# Substitutions in a minibinder against UbiT

Our target is the ubiquinone biosynthesis accessory factor UbiT.

Target sequence: MFQQLQRRLVEQAPRLLRRPLKLVPFTLQQNLMEGLLAQVFKDAITDGDFEFLAGKWLKVEVTDLELCWFISEREGKLVVSRDCERADVCFSGSSQDLVLIAARREDPDSLFFQRKLKIEGDTELGLEVKNLMDSLDLDALPRLMKYPLMDLASLVERARSAQDPVPAPAA

Starting binder sequence: SKRKRRRYLKNYLHYKKKYEKEKEKVKEKEKNNPGVSEKERRERYLFLAFLKDEALYWERKLNE

Co-folded model of the target and the binder:
């Protein structure tokens, strides 16, 4: 029924979105990303949990959309840049997996174990980044962003369930 | 410093809690579903070891 169409749309969405997303000016991407990070990590920023990034750069890459950002901490604020001379730690994953993590539908540690998420570079920085992913506060997002995110996560979950064959009975 | 050590303790407690929670899940799965493949059982224990190694890393940082 609709599930097979939904599955195909979810599978093809990254290919269809790459070109339009590259047309978005980086200053708009920067403003949106800095605003989102400030909202969803508000308590973590206040607690000083991002101090480990001061003077260092985290590259965040969404592999299937071919998007990347560079994130650092400066004077108690998260800053986003188009590039940097050298990233000290690199985090990467697919858009589908990142959506599921943001919506609390997947456990980041499980995805790292499965090698669906990757962290490369400085080991201690990488472990700090992994721990911060559990502090993401989805409820801090505006409703216009929160509900589409939850709907998108449900769509990804339904598409993945349609991929899995019915478990074979013991015979 | 105290702030750095507090962050290390937070990380340690986070992974210790996840390890203990996953350990209980593995016990229940083995009790309730003994017919799983050897590959699936091995992956459960490898993931458990992965979580334990994360907790041990932060424990060592606390003791430095």
């Amino acid at each position: 029924m609709f599930q097979q169409l939904q599955r195909r749309l979810v599978e093809q969405a990254p290919r269809l979105l790459r070109r339009p997303l590259k047309l978005v000016p980086f200053t708009l991407q920067q403003n949106l990303m800095e605003g989102l990070l400030a909202q969803v990590f508000k308590d973590a920023i206040t607690d000083g949990d991002f101090e480990f990034l001061a003077g260092k750069w985290l590259k965040v890459e969404v592999t299937d959309l071919e998007l990347c950002w560079f994130i650092s901490e400066r004077e108690g604020k998260l800053v986003v840049s188009r590039d940097c001379e050298r990233a000290d730690v690199c985090f990467s994953g697919s858009s589908q997996d990142l959506v599921l993590i943001a919506a609390r539908r997947e456990d980041p540690d499980s995805l790292f174990f499965q090698r669906k998420l990757k962290i490369e570079g400085d080991t201690e920085l990488g472990l700090e980044v992994k721990n911060l992913m559990d502090s993401l506060d989805l409820d801090a997002l505006p409703r216009l962003m929160k509900y589409p995110l939850m709907d998108l996560a449900s769509l990804v979950e339904r598409a993945r369930s349609a991929q899995d064959p019915v478990p074979a009975p013991a015979a | 410093s105290k702030r750095k050590r507090r962050r290390y303790l937070k990380n340690y407690l986070h992974y210790k809690k996840k390890y203990e929670k996953e350990k209980e899940k593995v016990k229940e799965k083995e009790k309730n579903n003994p017919g799983v493949s050897e590959k699936e059982r091995r992956e459960r224990y490898l993931f458990l070891a992965f979580l334990k190694d994360e907790a041990l890393y932060w424990e060592r940082k606390l003791n430095e």

Every structure and every change in binding that follows comes from computation, and none has been measured.

## Round 1: F47H

We begin with F47H, in the binder's second helix, and predicted binding is sharply reduced. Phe47 rests against the target's Asp109, Ser110 and Phe113. With histidine, the binder can no longer be placed reliably, so we have no new contacts to inspect. A smaller, more polar ring probably covers this patch poorly. The starting design remains our template, the best design so far.

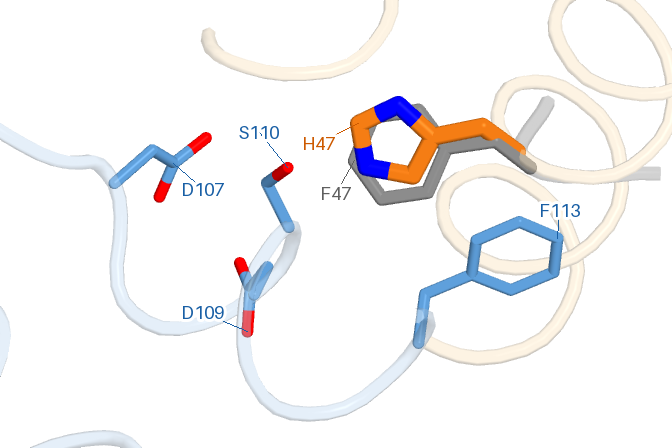
F47H, with the old side chain in gray, the new one in orange, and target residues Asp107, Asp109, Ser110 and Phe113 in blue. These views use one predicted model apiece and draw its polar contacts as dashes; only those that persist from model to model count as bonds in the text.

## Round 2: K18I

With K18I, in the first helix, computed binding goes down steeply. Lys18 forms salt bridges with the target's Asp107 and Asp109, whereas the isoleucine variant yields no trustworthy complex. The likely lesson is that these two carboxylates need a positive partner, which a short hydrocarbon cannot be. We keep the lysine.

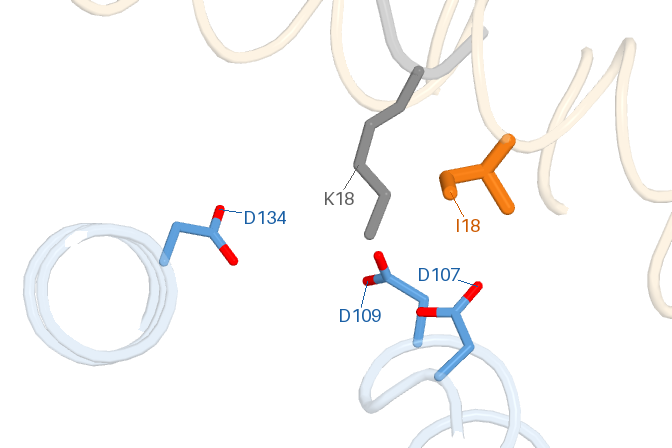
K18I beside the target's Asp107, Asp109 and Asp134.

## Round 3: F47L

The substitution F47L gives far lower predicted affinity, and the binder's position becomes uncertain. Leucine is hydrophobic, but it lacks the broad, flat face that Phe47 presents to the target's Asp109, Ser110 and Phe113. Being nonpolar is apparently not enough here.

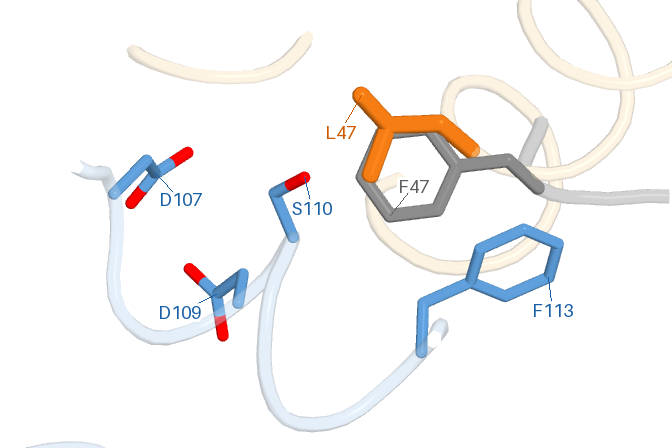
F47L with target residues Asp107, Asp109, Ser110 and Phe113.

## Round 4: W58H

Near the end of the second helix, W58H has a negative predicted effect. Trp58 lies across the target's Leu127 and Glu128, and no dependable arrangement emerges with histidine. One small ring presumably cannot replace the surface of an indole, so the template stands.

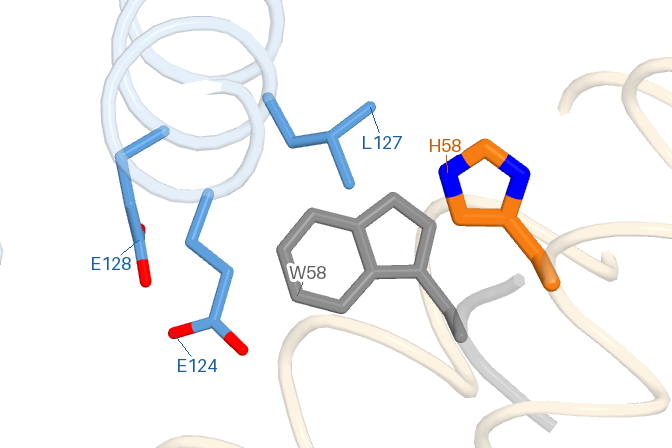
W58H next to Glu124, Leu127 and Glu128 of the target.

## Round 5: W58N

Put asparagine at the same position, W58N, and the modelled interface deteriorates. Asn58 only grazes the target's Leu127, and the binder shifts. Its Arg7 picks up the target's Asp49 and Asn131, and its Tyr8 reaches Leu127. Meanwhile, its Lys10 loses a salt bridge to Asp49, and its His14 loses a hydrogen bond to the target's Asp134. This suggests that the bulky tryptophan, which we retain, helps hold both helices in register.

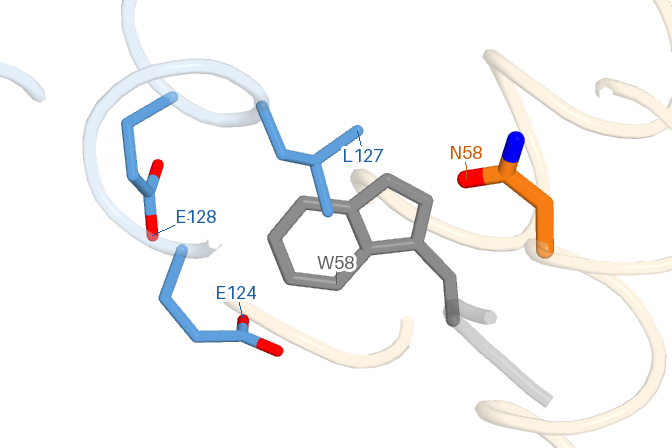
W58N and the target's Glu124, Leu127 and Glu128.

## Round 6: L51Y

Next is L51Y, and predicted binding is greatly reduced. Leu51, in the middle of the second helix, sits against the target's Asp109. The tyrosine variant has no convincing placement, so we can only suspect that its longer, rigid side chain crowds this spot. Leucine stays.

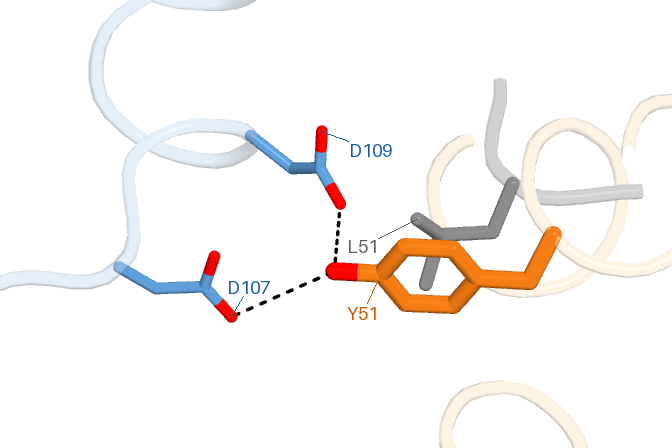
L51Y near target residues Asp107 and Asp109.

## Round 7: E43S

E43S leaves predicted binding unchanged. Glu43, earlier in the second helix, merely brushes the target's Phe113, and serine does the same. Neither length nor charge seems to matter much at this edge, and the substitution is not carried forward.

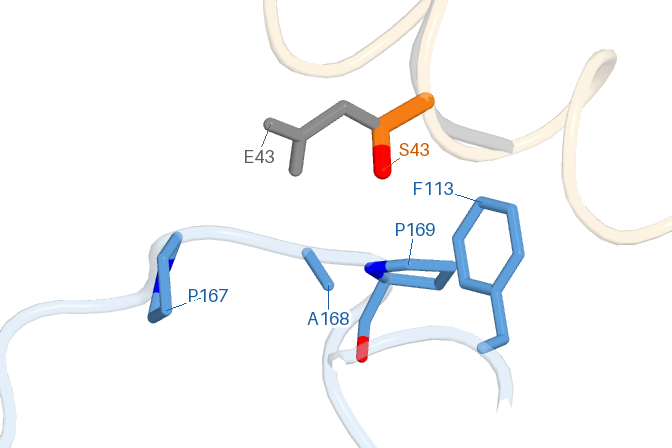
E43S with the target's Phe113, Pro167, Ala168 and Pro169.

## Round 8: F50Y

For F50Y, the predicted effect is about neutral. Both rings lean from the second helix onto the target's Asp109 and Phe113. Tyrosine adds a hydrogen bond to the target's Lys130, and the binder's Tyr15 gains contact with Asn131. The new bond may only repay the cost of taking polar groups out of water. The template does not change.

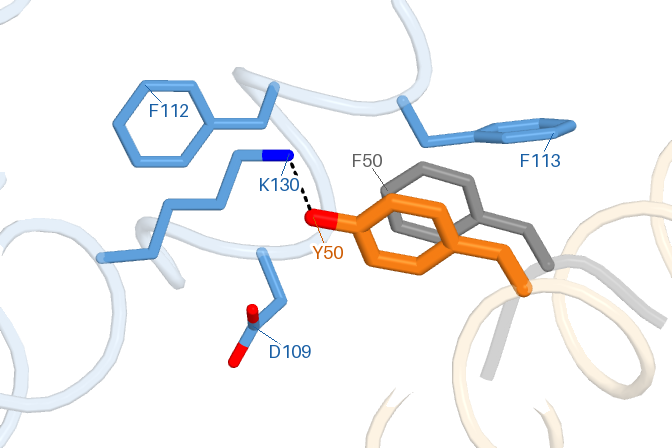
F50Y among target residues Asp109, Phe112, Phe113 and Lys130.

## Round 9: N11L

Back on the first helix, N11L leaves computed binding about level. Leucine still touches the target's Asn131 but gives up the hydrogen bond that Asn11 makes to it. The binder's His14 now bonds to Asn131 instead, while its Arg7 meets the target's Phe52 and its Lys18 pairs with Asp134. These gains and losses plausibly cancel, and we stay with Asn11.

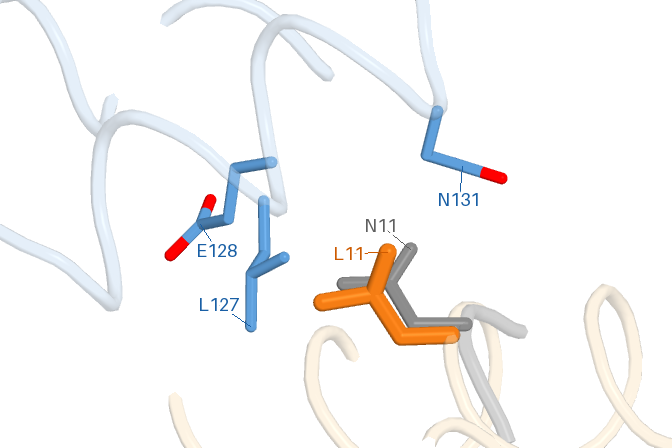
N11L alongside the target's Leu127, Glu128 and Asn131.

## Round 10: F47I

With F47I, predicted affinity is much lower. Where phenylalanine covers the target's Asp109, Ser110 and Phe113, isoleucine leaves us without a credible bound structure. Taken with histidine and leucine, this points to a need for a side chain that is both aromatic and nonpolar.

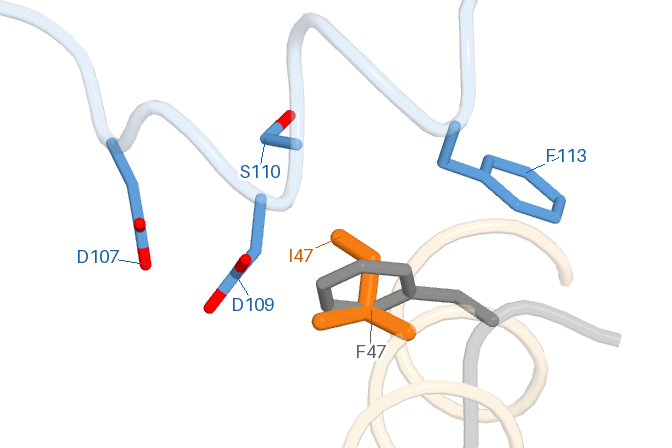
F47I shown with Asp107, Asp109, Ser110 and Phe113 of the target.

## Round 11: F50M

Now take F50M: the modelled interface improves. Methionine keeps the contacts with the target's Asp109 and Phe113 and also reaches Phe112. Its flexible chain may follow this surface more closely than the ring of either phenylalanine or tyrosine can. Elsewhere, the binder's Tyr15 settles against Asn131 and its Lys18 gains a salt bridge to Asp134, although its Glu54 now lies near the like-charged Asp109. This variant becomes the template.

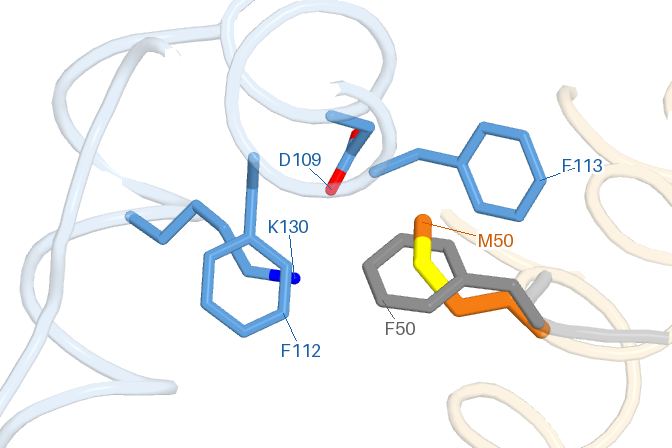
F50M with the target's Asp109, Phe112, Phe113 and Lys130.

## Round 12: E54F

One turn along the helix, E54F makes computed binding go up. Glu54 has mixed surroundings, with a salt bridge to the target's Lys130 but also the negative Asp109 nearby. Phenylalanine gives up the charge and nestles against the target's Phe112, Leu127 and Lys130, while the binder's Tyr15 gains a hydrogen bond to that lysine. Added packing, relief of repulsion, or both could explain the result. E54F joins the template.

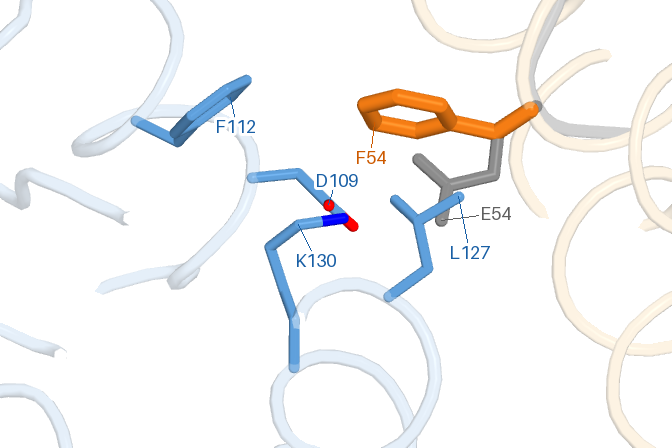
E54F amid target residues Asp109, Phe112, Leu127 and Lys130.

## Round 13: Y15D

On the first helix, Y15D has a positive predicted effect. Tyr15 makes hydrogen bonds to the target's Asp109 and Lys130 and touches Asn131. Aspartate instead forms a salt bridge with Lys130 and a hydrogen bond with Asn131. The binder's Tyr8 and Trp58 also gain packing against Glu124, and its Phe54 against Asp109, while its Asn11 loses packing against Asn131.

Notice that Asp15 itself sits close to the target's Asp109. Giving Lys130 a charged partner again, together with the other new contacts, apparently outweighs that repulsion. We carry Y15D forward.

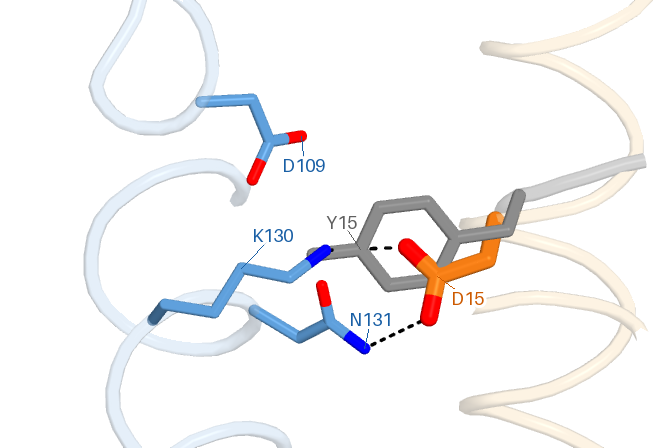
Y15D beside the target's Asp109, Lys130 and Asn131.

## Round 14: Y57R

With Y57R, predicted binding is reduced. In the template, Tyr57 on the second helix lies against the target's Glu124 and Leu127 and forms a hydrogen bond to the glutamate. You might expect arginine to pair with that acid, but it retains only the Leu127 contact, and the binder's Phe54 loses touch with Asp109. The tyrosine's fit seems to count for more than an opposite charge, so it stays.

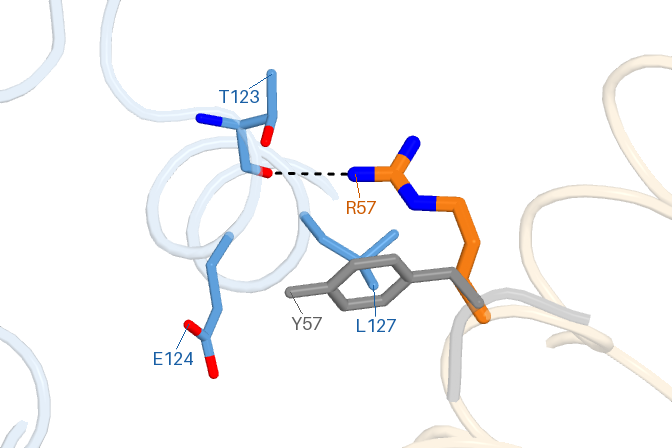
Y57R with target residues Thr123, Glu124 and Leu127.

## Round 15: F54H

After F54H, predicted affinity is about the same. Phe54 contacts the target's Asp109, Phe112, Leu127 and Lys130, whereas histidine reaches only Leu127. The lost packing carries no evident cost, which the contacts alone do not explain. The template keeps Phe54.

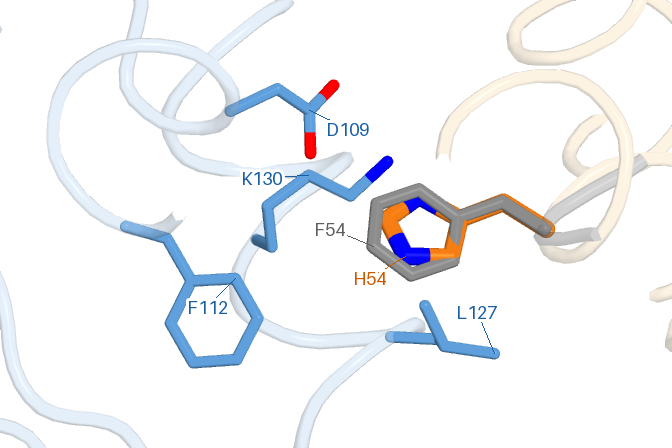
F54H and the target's Asp109, Phe112, Leu127 and Lys130.

## Round 16: F54N

F54N also leaves predicted binding essentially unchanged, and it is not adopted. Asparagine has no ring and again touches only the target's Leu127. The benefit of E54F may therefore owe more to removing glutamate than to adding phenylalanine. We should be cautious, though, because both polar replacements are tested with the binder's Asp15 already present.

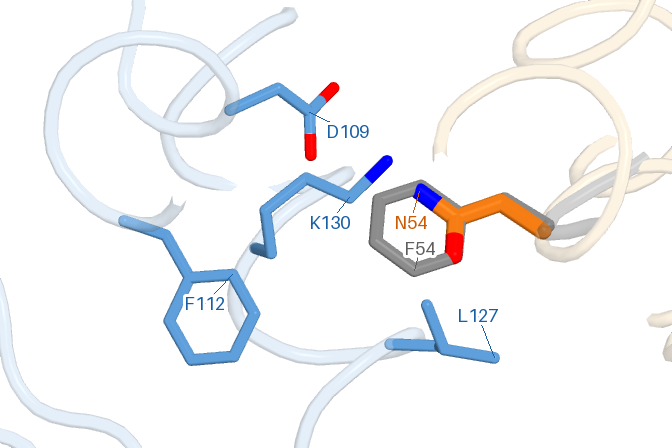
F54N near Asp109, Phe112, Leu127 and Lys130 of the target.

## Round 17: M50L

With M50L, computed binding holds roughly steady. Leucine loses methionine's contact with the target's Asp109 but keeps Phe112 and Phe113. Neither aromatic residue at this position reaches Phe112, so touching both target rings may be what matters. Methionine remains in the template.

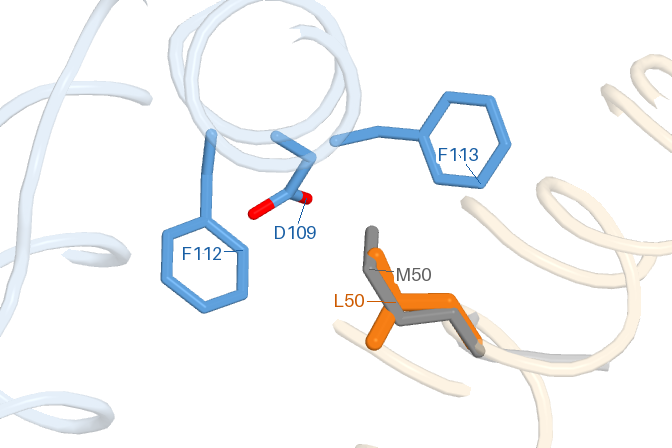
M50L with target residues Asp109, Phe112 and Phe113.

## The resulting design: Y15D/F50M/E54F

The best design overall carries Y15D/F50M/E54F. Its predicted affinity is far higher than that of the starting binder, and its interface is modelled with confidence.

Final binder sequence: SKRKRRRYLKNYLHDKKKYEKEKEKVKEKEKNNPGVSEKERRERYLFLAMLKDFALYWERKLNE

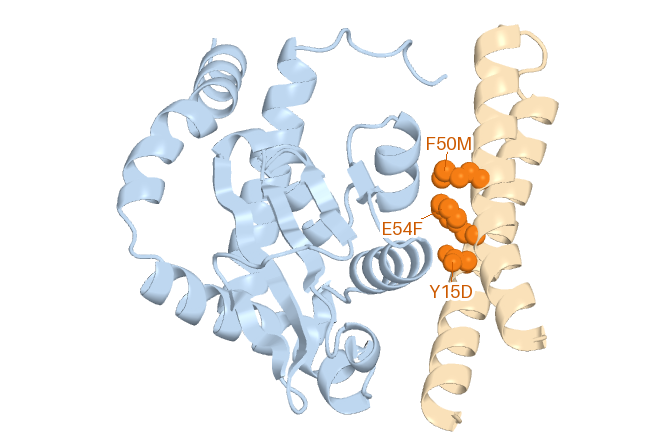
The whole final complex, with the target in pale blue, the binder in pale orange and the Y15D/F50M/E54F side chains as orange spheres.

## What UbiT wants from a binder

On the binder's first helix, the predictions favor complementary charges. Lys18 meets the target's Asp107, Asp109 and Asp134, while Asp15 pairs with its Lys130. The binder's Arg3, Arg7 and Lys10 form further salt bridges to this largely acidic surface, although no round tests them.

On the second helix, they favor well-fitted packing: phenylalanine at 47 against the target's Phe113, methionine or leucine at 50 against Phe112 and Phe113, and leucine at 51 against Asp109. Further along, the large aromatics Tyr57 and Trp58 cover the target's Glu124 and Leu127. Binder position 54 accepts each uncharged residue tried, and positions 11 and 43 show some tolerance too.

The predictions argue against trading the binder's Lys18 for a hydrophobic residue, replacing Phe47, enlarging Leu51, shrinking Trp58, or placing glutamate at 54 or arginine at 57. Even on an acidic surface, a charge appears to help only where its position suits the neighboring target residues.